# Side-chain swaps in an antibody against a HicB-like antitoxin

The target was a bacterial protein containing a HicB-like antitoxin domain, from a toxin-antitoxin system. Its site combined a helical face with a neighbouring strand and loops, and the binder was an antibody Fv.

Target sequence: MKYAVVFEKAANNWGTYVPDLPGCITTAPTLEDARRLIAEAIEFHIEGLRLHGYPVPAPIAVAETVEVKAA

Starting heavy and light chains: VH: QVELVQSGAEVKKPGESLKISCKGSGYTRKLRQVGWVRQAPGKGLEWMGIIFFVISYALYSPSFQGQVTISADKSISTAYLQWSSLKASDTAMYYCARLGLYYFAGGLEYWGQGTLVTVSS VL: DIALTQPASVSGSPGQSITISCTGTSSDVEFWNFISWYQQHPGKAPKLMIYEVSLRLSGVSNRFSGSKSGNTASLTISGLQAEDEADYYCSSPILLEQRFVFGGGTKLTVL

Predicted starting complex, target first:
Amino acid sequence: MKYAVVFEKAANNWGTYVPDLPGCITTAPTLEDARRLIAEAIEFHIEGLRLHGYPVPAPIAVAETVEVKAA
Amino acid sequence: QVELVQSGAEVKKPGESLKISCKGSGYTRKLRQVGWVRQAPGKGLEWMGIIFFVISYALYSPSFQGQVTISADKSISTAYLQWSSLKASDTAMYYCARLGLYYFAGGLEYWGQGTLVTVSS
Amino acid sequence: DIALTQPASVSGSPGQSITISCTGTSSDVEFWNFISWYQQHPGKAPKLMIYEVSLRLSGVSNRFSGSKSGNTASLTISGLQAEDEADYYCSSPILLEQRFVFGGGTKLTVL
Repeated sequence: MKYAVVFEKAANNWGTYVPDLPGCITTAPTLEDARRLIAEAIEFHIEGLRLHGYPVPAPIAVAETVEVKAA
Repeated sequence: QVELVQSGAEVKKPGESLKISCKGSGYTRKLRQVGWVRQAPGKGLEWMGIIFFVISYALYSPSFQGQVTISADKSISTAYLQWSSLKASDTAMYYCARLGLYYFAGGLEYWGQGTLVTVSS
Repeated sequence: DIALTQPASVSGSPGQSITISCTGTSSDVEFWNFISWYQQHPGKAPKLMIYEVSLRLSGVSNRFSGSKSGNTASLTISGLQAEDEADYYCSSPILLEQRFVFGGGTKLTVL
């Protein structure tokens, strides 16, 4: 099962969120740490849904880059 | 099924160091993160910070940055809250807590029983 | 700085309904979408009752309900019982900072 993630660089860290799992947001000091942390956060989120008997949202989002003209 | 067990109450003098613990059980896997919440006598709940075990990363509320150290030993599913030099104003109940169903959006579902820290001369 | 304000106390009689407010100045829509409510009896750890404004945790009585309007979240307890006498806290995360903000707490007295 594969969920799209978005990594955002901030002044002092990286924010990461999961479009298909609202509220599944992490912050980590490096991009490498952000990759590891969001992977665990997704697993934790899914485990929580299953333990409480809720459906797991399907991974329907796709993240891509699109080339655009500079403004 | 998640159970958080904290170390026992502490009576200390100003200037002494202290390390209290929060041990988790009841997971199918090891404990993944632990937050700490302070409650001064007769006062409300205050968020102190959280540690993420997988990357050994502690993240503090601004009010507590530099005031305490949050750490973990992943191998024994234990988180720690530590002071290098206690102050009388550190007298409070300290709870460890773990995230619930929807990570931060789901709030703090699991709580330890609390550790009372009393700092007096 | 983000703060949540609650009344210091509320009271009601058995069988009545009471409402506890939680008001703040945050303009962040996600902040208001993730309001949680905690119950704390004396000498006990807080207990999560409601998350995401209105969702009850498993095992929480349907006498407890949550709602929001604008920059105010509300916890309503219907059919008030003596065991409901406790302190109640609202809370919400600042998701990008991975931290929680708590309201100051409300003492509910059952007369």

Numbering runs sequentially along each chain rather than following an antibody scheme. Antibody residues are marked heavy or light, and all others belong to the target. The structures and binding effects were all predicted, not measured, and may be mistaken. Each trial was made from, and compared with, the best design so far, called the template.

## Trial 1

With heavy Gln33Ile/Ala105His, predicted binding was weaker. In the template, heavy Gln33 in CDR-H1 lay against the target's Phe44, and heavy Ala105 in CDR-H3 against Gly23. The variant could not be placed reliably on the target, so its contacts offered no explanation.

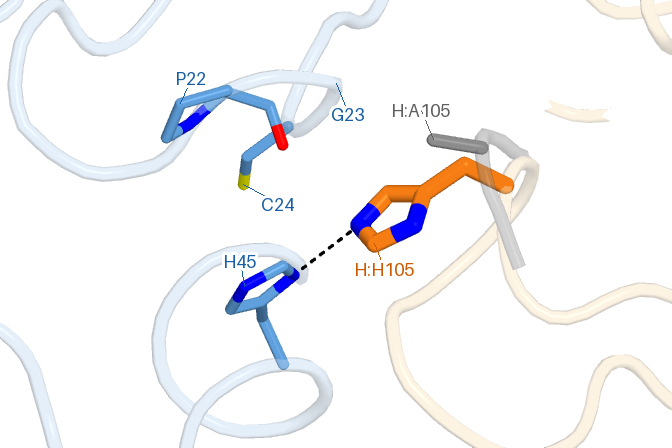
Heavy Ala105His beside target Gly23 and His45, with the old side chain gray, the new one orange and target residues blue. Only one of the repeated predictions is pictured each time, with dashes for its possible hydrogen bonds; the text goes by what most predictions agree on, which may be fewer bonds.

## Trial 2

Heavy Arg32Lys with light Phe34Leu left predicted binding about the same. In CDR-H1, lysine still rested on the target's Glu40 and Phe44 but lacked arginine's salt bridge to Glu47. The CDR-L1 swap removed only a glancing contact with Gly23. Neither loss seemed costly, and the template stayed.

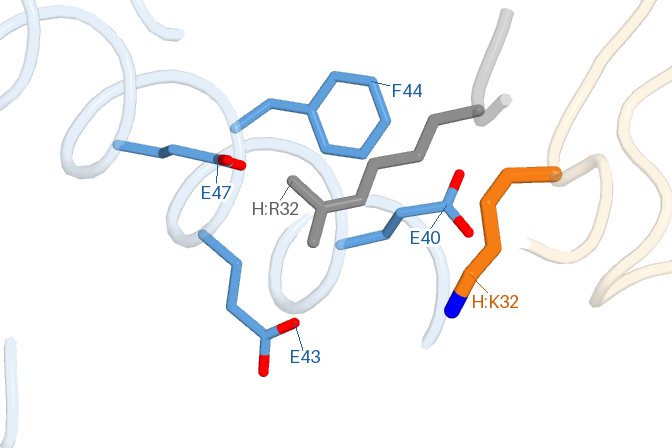
Heavy Arg32Lys with target Glu40, Phe44 and Glu47.

## Trial 3

The heavy Arg32Trp/Leu101Lys variant was expected to bind about as well as the template and was not kept. Tryptophan also covered Glu40 and Phe44 without the salt bridge. In CDR-H3, lysine retained leucine's contacts with Gly48 and His52 but not with Leu49 or Tyr54, suggesting that this packing was dispensable.

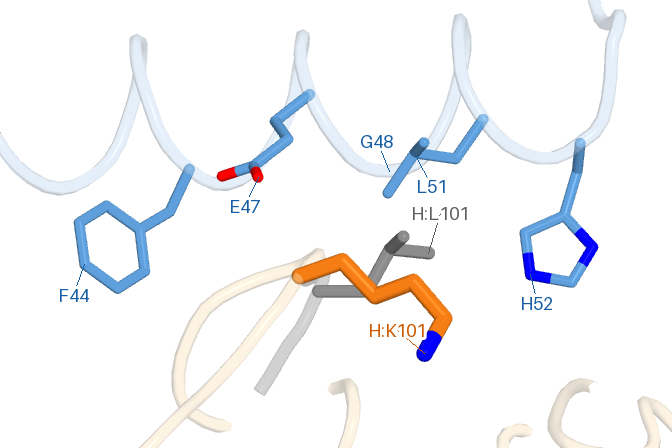
Heavy Leu101Lys near target Gly48 and His52, with the old binder laid onto the new pose.

## Trial 4

Pairing heavy Leu101Gly with light Leu96Lys made predicted binding stronger. Glycine gave up the leucine's packing and only grazed Gly48 and His52, while neighbouring heavy Tyr102 reached Tyr54. In CDR-L3, light Lys96 formed a backbone hydrogen bond to Thr27, where leucine had merely brushed the strand. Either the new bond or a more flexible CDR-H3 could have helped. Both swaps entered the template.

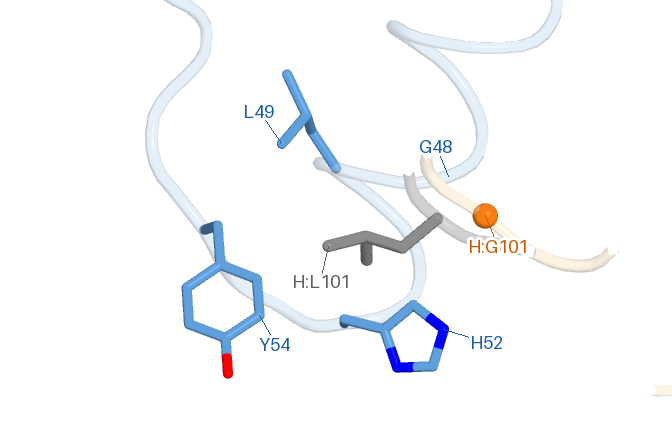
Heavy Leu101Gly facing target Gly48, Leu49, His52 and Tyr54.

## Trial 5

Heavy Phe52Val plus light Tyr51His was expected to give a stronger binder. Valine in CDR-H2 preserved the contact with Leu37. In the light framework, tyrosine had scarcely reached the target's Tyr54, whereas histidine hydrogen-bonded to it and packed against both it and His52. The compact polar ring plausibly fitted better, although neither swap was tested alone.

Elsewhere, light Leu55 met Tyr54, heavy Ile55 met Ala28 and heavy Tyr57 met Thr27, while light Gln98 lost its hydrogen bond to the Thr27 backbone. This variant became the template.

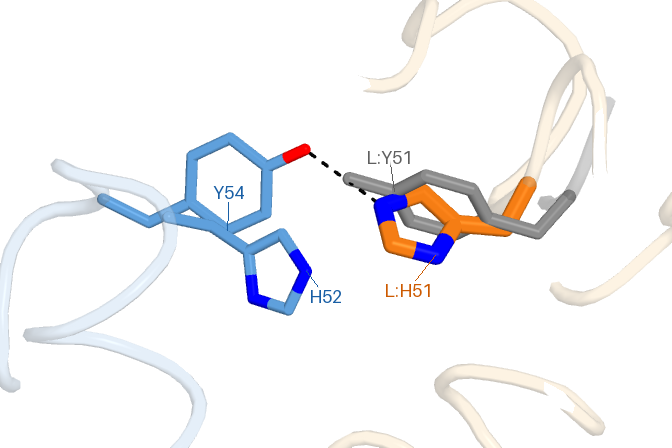
Light Tyr51His next to target His52 and Tyr54.

## Trial 6

Predicted binding was weaker after heavy Tyr57His and light His51Trp. In CDR-H2, tyrosine had spanned Thr27, Ala28 and Pro29, but the smaller histidine reached only Pro29. Light Trp51 still leaned on Tyr54, without the hydrogen bond or the His52 contact. Either loss could account for the result.

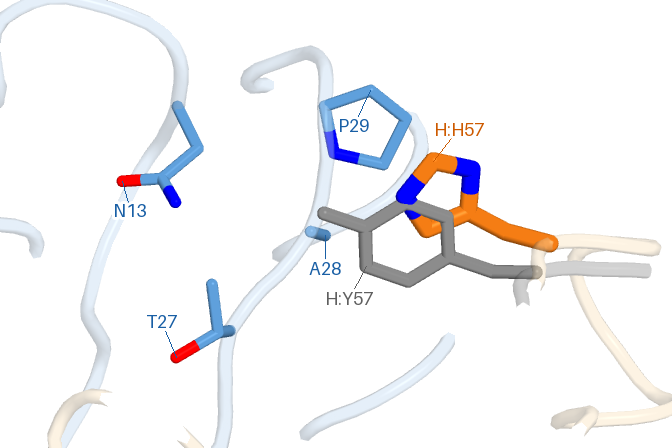
Heavy Tyr57His alongside target Thr27, Ala28 and Pro29.

## Trial 7

Heavy Glu109Ser with light Glu30Thr was expected to be a far weaker binder. Heavy Glu109 in CDR-H3 had hydrogen-bonded to His52, and serine was probably too short to do so. Light Glu30 in CDR-L1 had only skimmed Gly23 and Ile25, and threonine made no lasting contact. Light His51 also left His52, and new contacts from heavy Tyr102 to His52 and the Gly48 backbone apparently did not compensate.

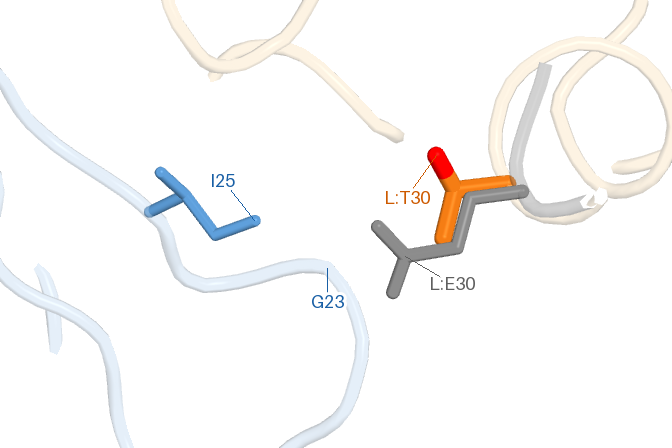
Light Glu30Thr near target Gly23 and Ile25.

## Trial 8

For heavy Tyr57Met/Tyr102Ser, predicted binding was essentially unchanged. Methionine kept Thr27 but let go of Ala28 and Pro29. Heavy Tyr102 had packed against His45, Leu49 and Tyr54, with a backbone hydrogen bond to His45, whereas serine made only faint contacts. The thinner interface did not explain the even outcome, and neither swap was carried forward.

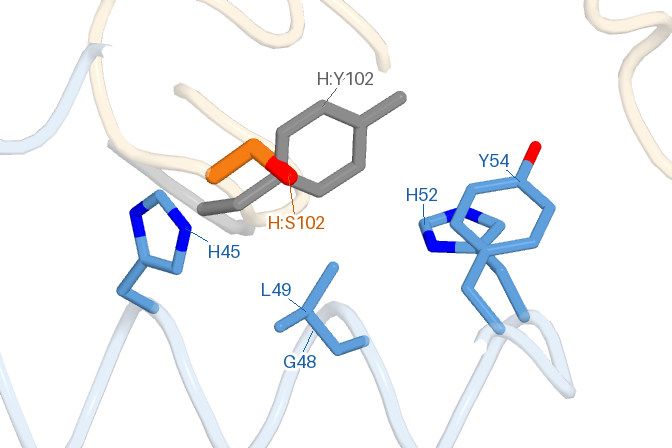
Heavy Tyr102Ser with target His45, Leu49 and Tyr54.

## Trial 9

Heavy Tyr102Val/Tyr103Leu made predicted binding much weaker. Valine held His45 and Leu49 but lost Tyr54 and the backbone hydrogen bond. Heavy Tyr103 had bridged Thr26 on the strand and Ala41 and Phe44 on the helix, while leucine touched Cys24 and Phe44. Heavy Gln33 and heavy Leu99 also left Phe44, and the Glu47 salt bridge broke. Since serine had been tolerated at heavy 102, losing the ring at heavy 103 was the likelier cause.

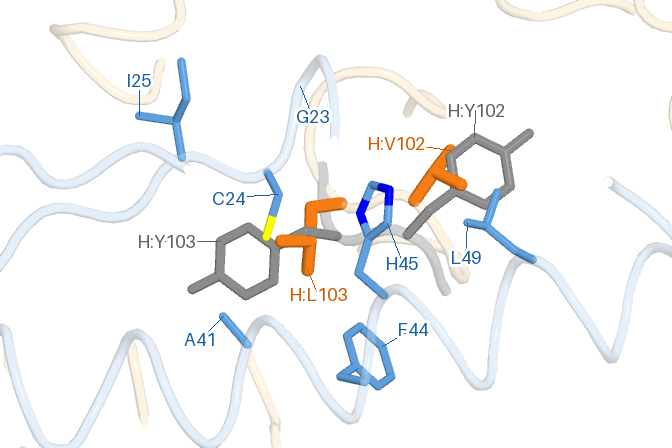
Heavy Tyr102Val/Tyr103Leu among target Cys24, Ala41, Phe44, His45 and Leu49.

## Trial 10

The single swap heavy Tyr102Met gave stronger predicted binding. Methionine covered His45, Leu49 and Tyr54 as tyrosine had, though without the backbone hydrogen bond. The gain belonged to this swap, but the contacts alone did not explain it. A flexible, unbranched hydrophobic side chain may have settled more comfortably into the patch. It joined the template.

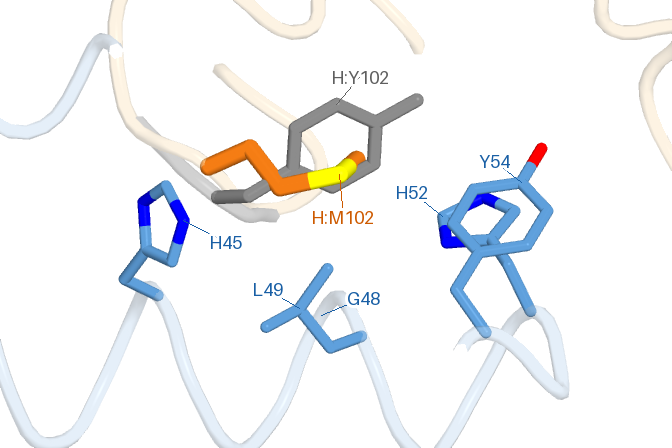
Heavy Tyr102Met against target His45, Leu49 and Tyr54.

## Trial 11

A weaker binder was expected from heavy Gly101Tyr/Met102Tyr. Where glycine had hardly met the helix, heavy Tyr101 lay on Phe44, Gly48 and Leu51 and shared a main-chain hydrogen bond with His45. However, heavy Tyr102 missed Leu49, light His51 lost His52, and light Gln98 lost its Thr27 packing. Giving up methionine might alone explain the decline, and the added contacts did not rescue the pair.

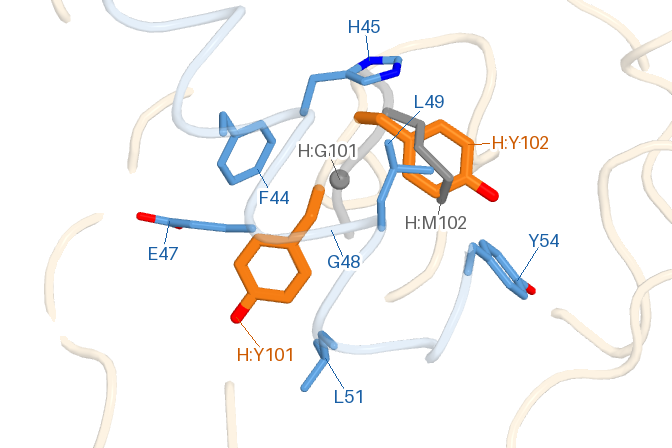
Heavy Gly101Tyr/Met102Tyr with target Phe44, His45, Gly48, Leu49 and Tyr54.

## Trial 12

With heavy Arg32Ser/Ala105Leu, predicted binding was far weaker. Unlike lysine or tryptophan earlier, serine abandoned Glu40 and Phe44 as well as Glu47. Leucine still met Gly23, but heavy Gln33 and heavy Arg98 came off Phe44, even as heavy Leu31 moved onto it and heavy Lys30 formed a salt bridge with Glu43. Too little reach at heavy 32 or too much bulk at heavy 105 may have shifted the loops.

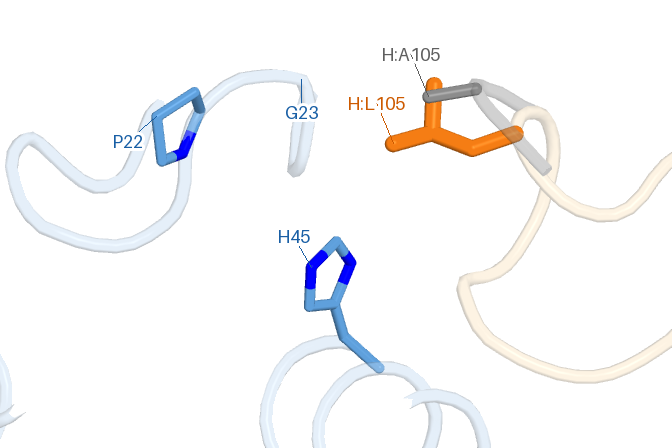
Heavy Ala105Leu beside target Pro22, Gly23 and His45.

## Trial 13

The heavy Tyr57Val/Arg98Val variant was expected to be a much weaker binder. Heavy Val57 kept Pro29 but not Ala28. At the base of CDR-H3, arginine had rested on Phe44, and the short valine made no stable contact. Heavy Gln33 lost Phe44 too, and heavy Tyr103 lost Ala41. This suggested a wider loosening, which a new salt bridge from light Lys96 to Glu8 did not offset.

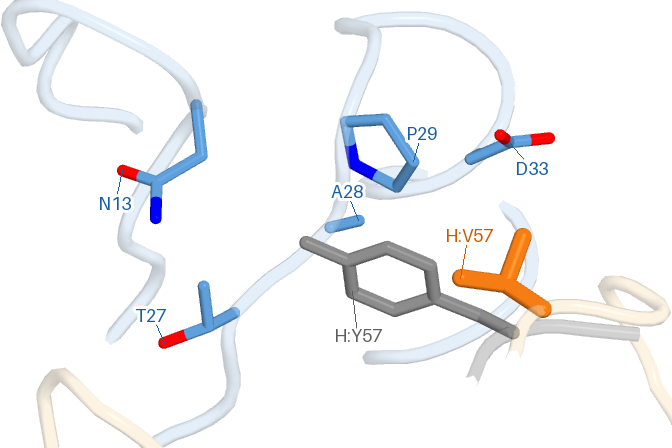
Heavy Tyr57Val near target Thr27, Ala28 and Pro29.

## Trial 14

Heavy Val54Leu/Tyr103Phe led to weaker predicted binding. Leucine in CDR-H2 touched Leu37 and Glu40 as valine had. Phenylalanine, lacking only tyrosine's hydroxyl, retained Thr26 and Phe44 but lost Ala41. Heavy Arg32 also left the helix, while nearby CDR-H1 residues engaged Glu40 and Glu43. Even conservative swaps thus appeared able to rearrange another loop.

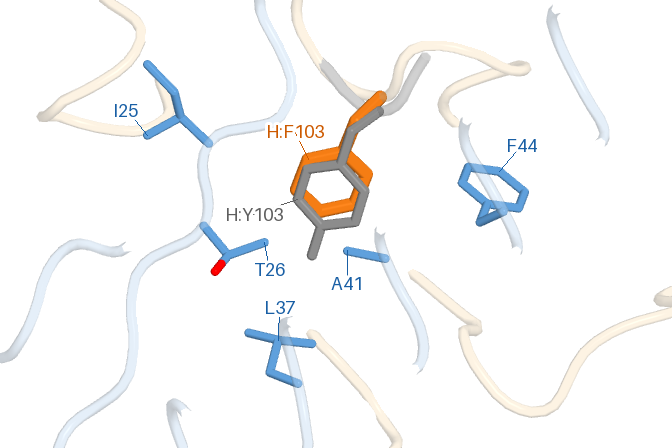
Heavy Tyr103Phe with target Thr26, Ala41 and Phe44.

## Trial 15

Predicted binding became far weaker with heavy Arg29His/Ile55Trp. Neither residue at heavy 29 engaged the target consistently. In CDR-H2, isoleucine had nestled among Ala28, Asp33, Arg36 and Leu37, and tryptophan traded Arg36 for Pro29. Heavy Tyr57 lost Ala28, and light-chain packing on His52 and Tyr54 thinned, so the large ring may have tilted the antibody.

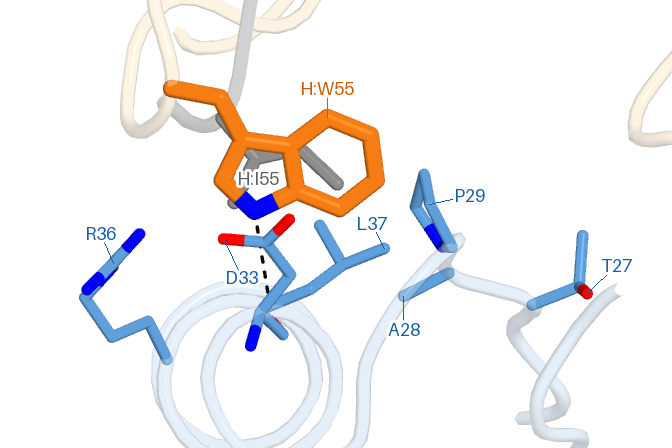
Heavy Ile55Trp among target Ala28, Pro29, Asp33, Arg36 and Leu37.

## Trial 16

Heavy Gly100Lys/Ala105Phe was expected to yield a far weaker binder. In the template's CDR-H3, glycine had grazed Phe44, Gly48 and His52, and alanine had sat against Gly23. No trustworthy model of the new complex emerged, so crowding by the larger side chains remained a guess.

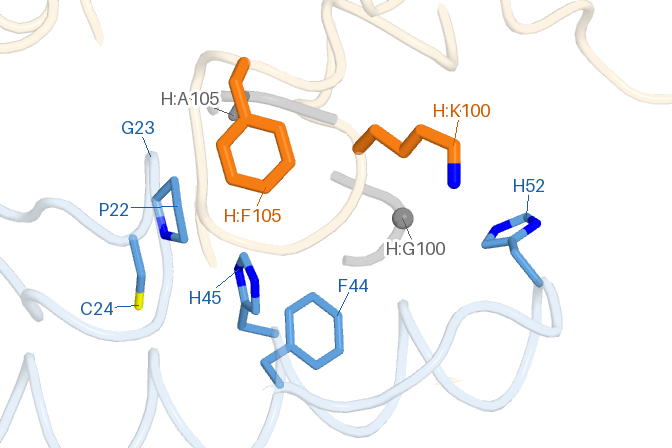
Heavy Gly100Lys/Ala105Phe near target Gly23, Phe44, His45 and His52.

## Trial 17

After heavy Glu109Thr and light Leu55Met, predicted binding was weaker. Methionine in CDR-L2 preserved the Tyr54 contact, but threonine, like serine before it, lost the hydrogen bond to His52. Heavy Met102 picked up His52, while heavy Gln33 left Phe44. Both paired trials at heavy 109 pointed to a preference for glutamate's reach and carboxylate.

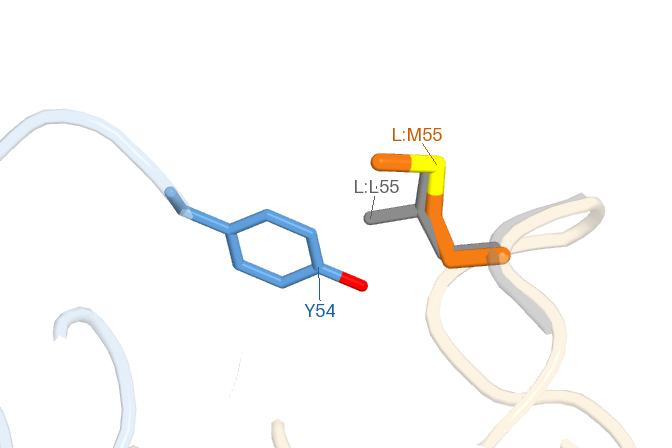
Light Leu55Met beside target Tyr54.

## The resulting design and what the target favored

The best design was the template from trial 10, carrying heavy Phe52Val/Leu101Gly/Tyr102Met and light Tyr51His/Leu96Lys. Its predicted binding was far stronger than that of the start, and its interface was modelled with moderate confidence.

Final sequences: VH: QVELVQSGAEVKKPGESLKISCKGSGYTRKLRQVGWVRQAPGKGLEWMGIIVFVISYALYSPSFQGQVTISADKSISTAYLQWSSLKASDTAMYYCARLGGMYFAGGLEYWGQGTLVTVSS VL: DIALTQPASVSGSPGQSITISCTGTSSDVEFWNFISWYQQHPGKAPKLMIHEVSLRLSGVSNRFSGSKSGNTASLTISGLQAEDEADYYCSSPILKEQRFVFGGGTKLTVL

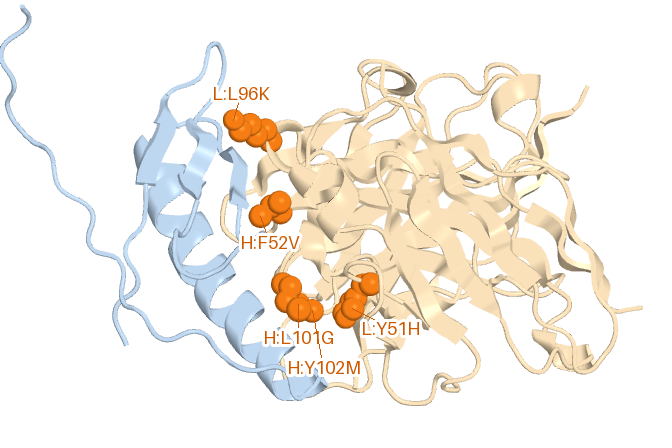
The whole final complex, with the target pale blue, the binder pale orange and side chains that differ from the start as orange spheres.

On the helix, the predictions favored surrounding Phe44 with heavy Arg32, Gln33, Arg98, Leu99 and Tyr103, the last also reaching across to the strand. At heavy 32, size seemed to matter more than charge. Modest aliphatic side chains at heavy 52, 54 and 55 suited the surface around Leu37. Along the strand, heavy Tyr57 and light Leu95 supplied packing, and light Lys96 and light Gln98 added hydrogen bonds involving backbone atoms.

Near the helix end, the predictions favored methionine at heavy 102 beside glycine at heavy 101, along with polar partners for the target's rings: heavy Glu109 for His52 and light His51 for Tyr54.

They disfavored variants with extra bulk at heavy 55, 100 or 105, short side chains at heavy 32, 98 or 109, or a replacement for heavy Tyr103. Only heavy Tyr102Met was tested alone, so the other preferences were inferred from paired swaps. Overall, the models favored long side chains where the helix had to be reached and small ones where CDR-H3 ran close to the target's backbone.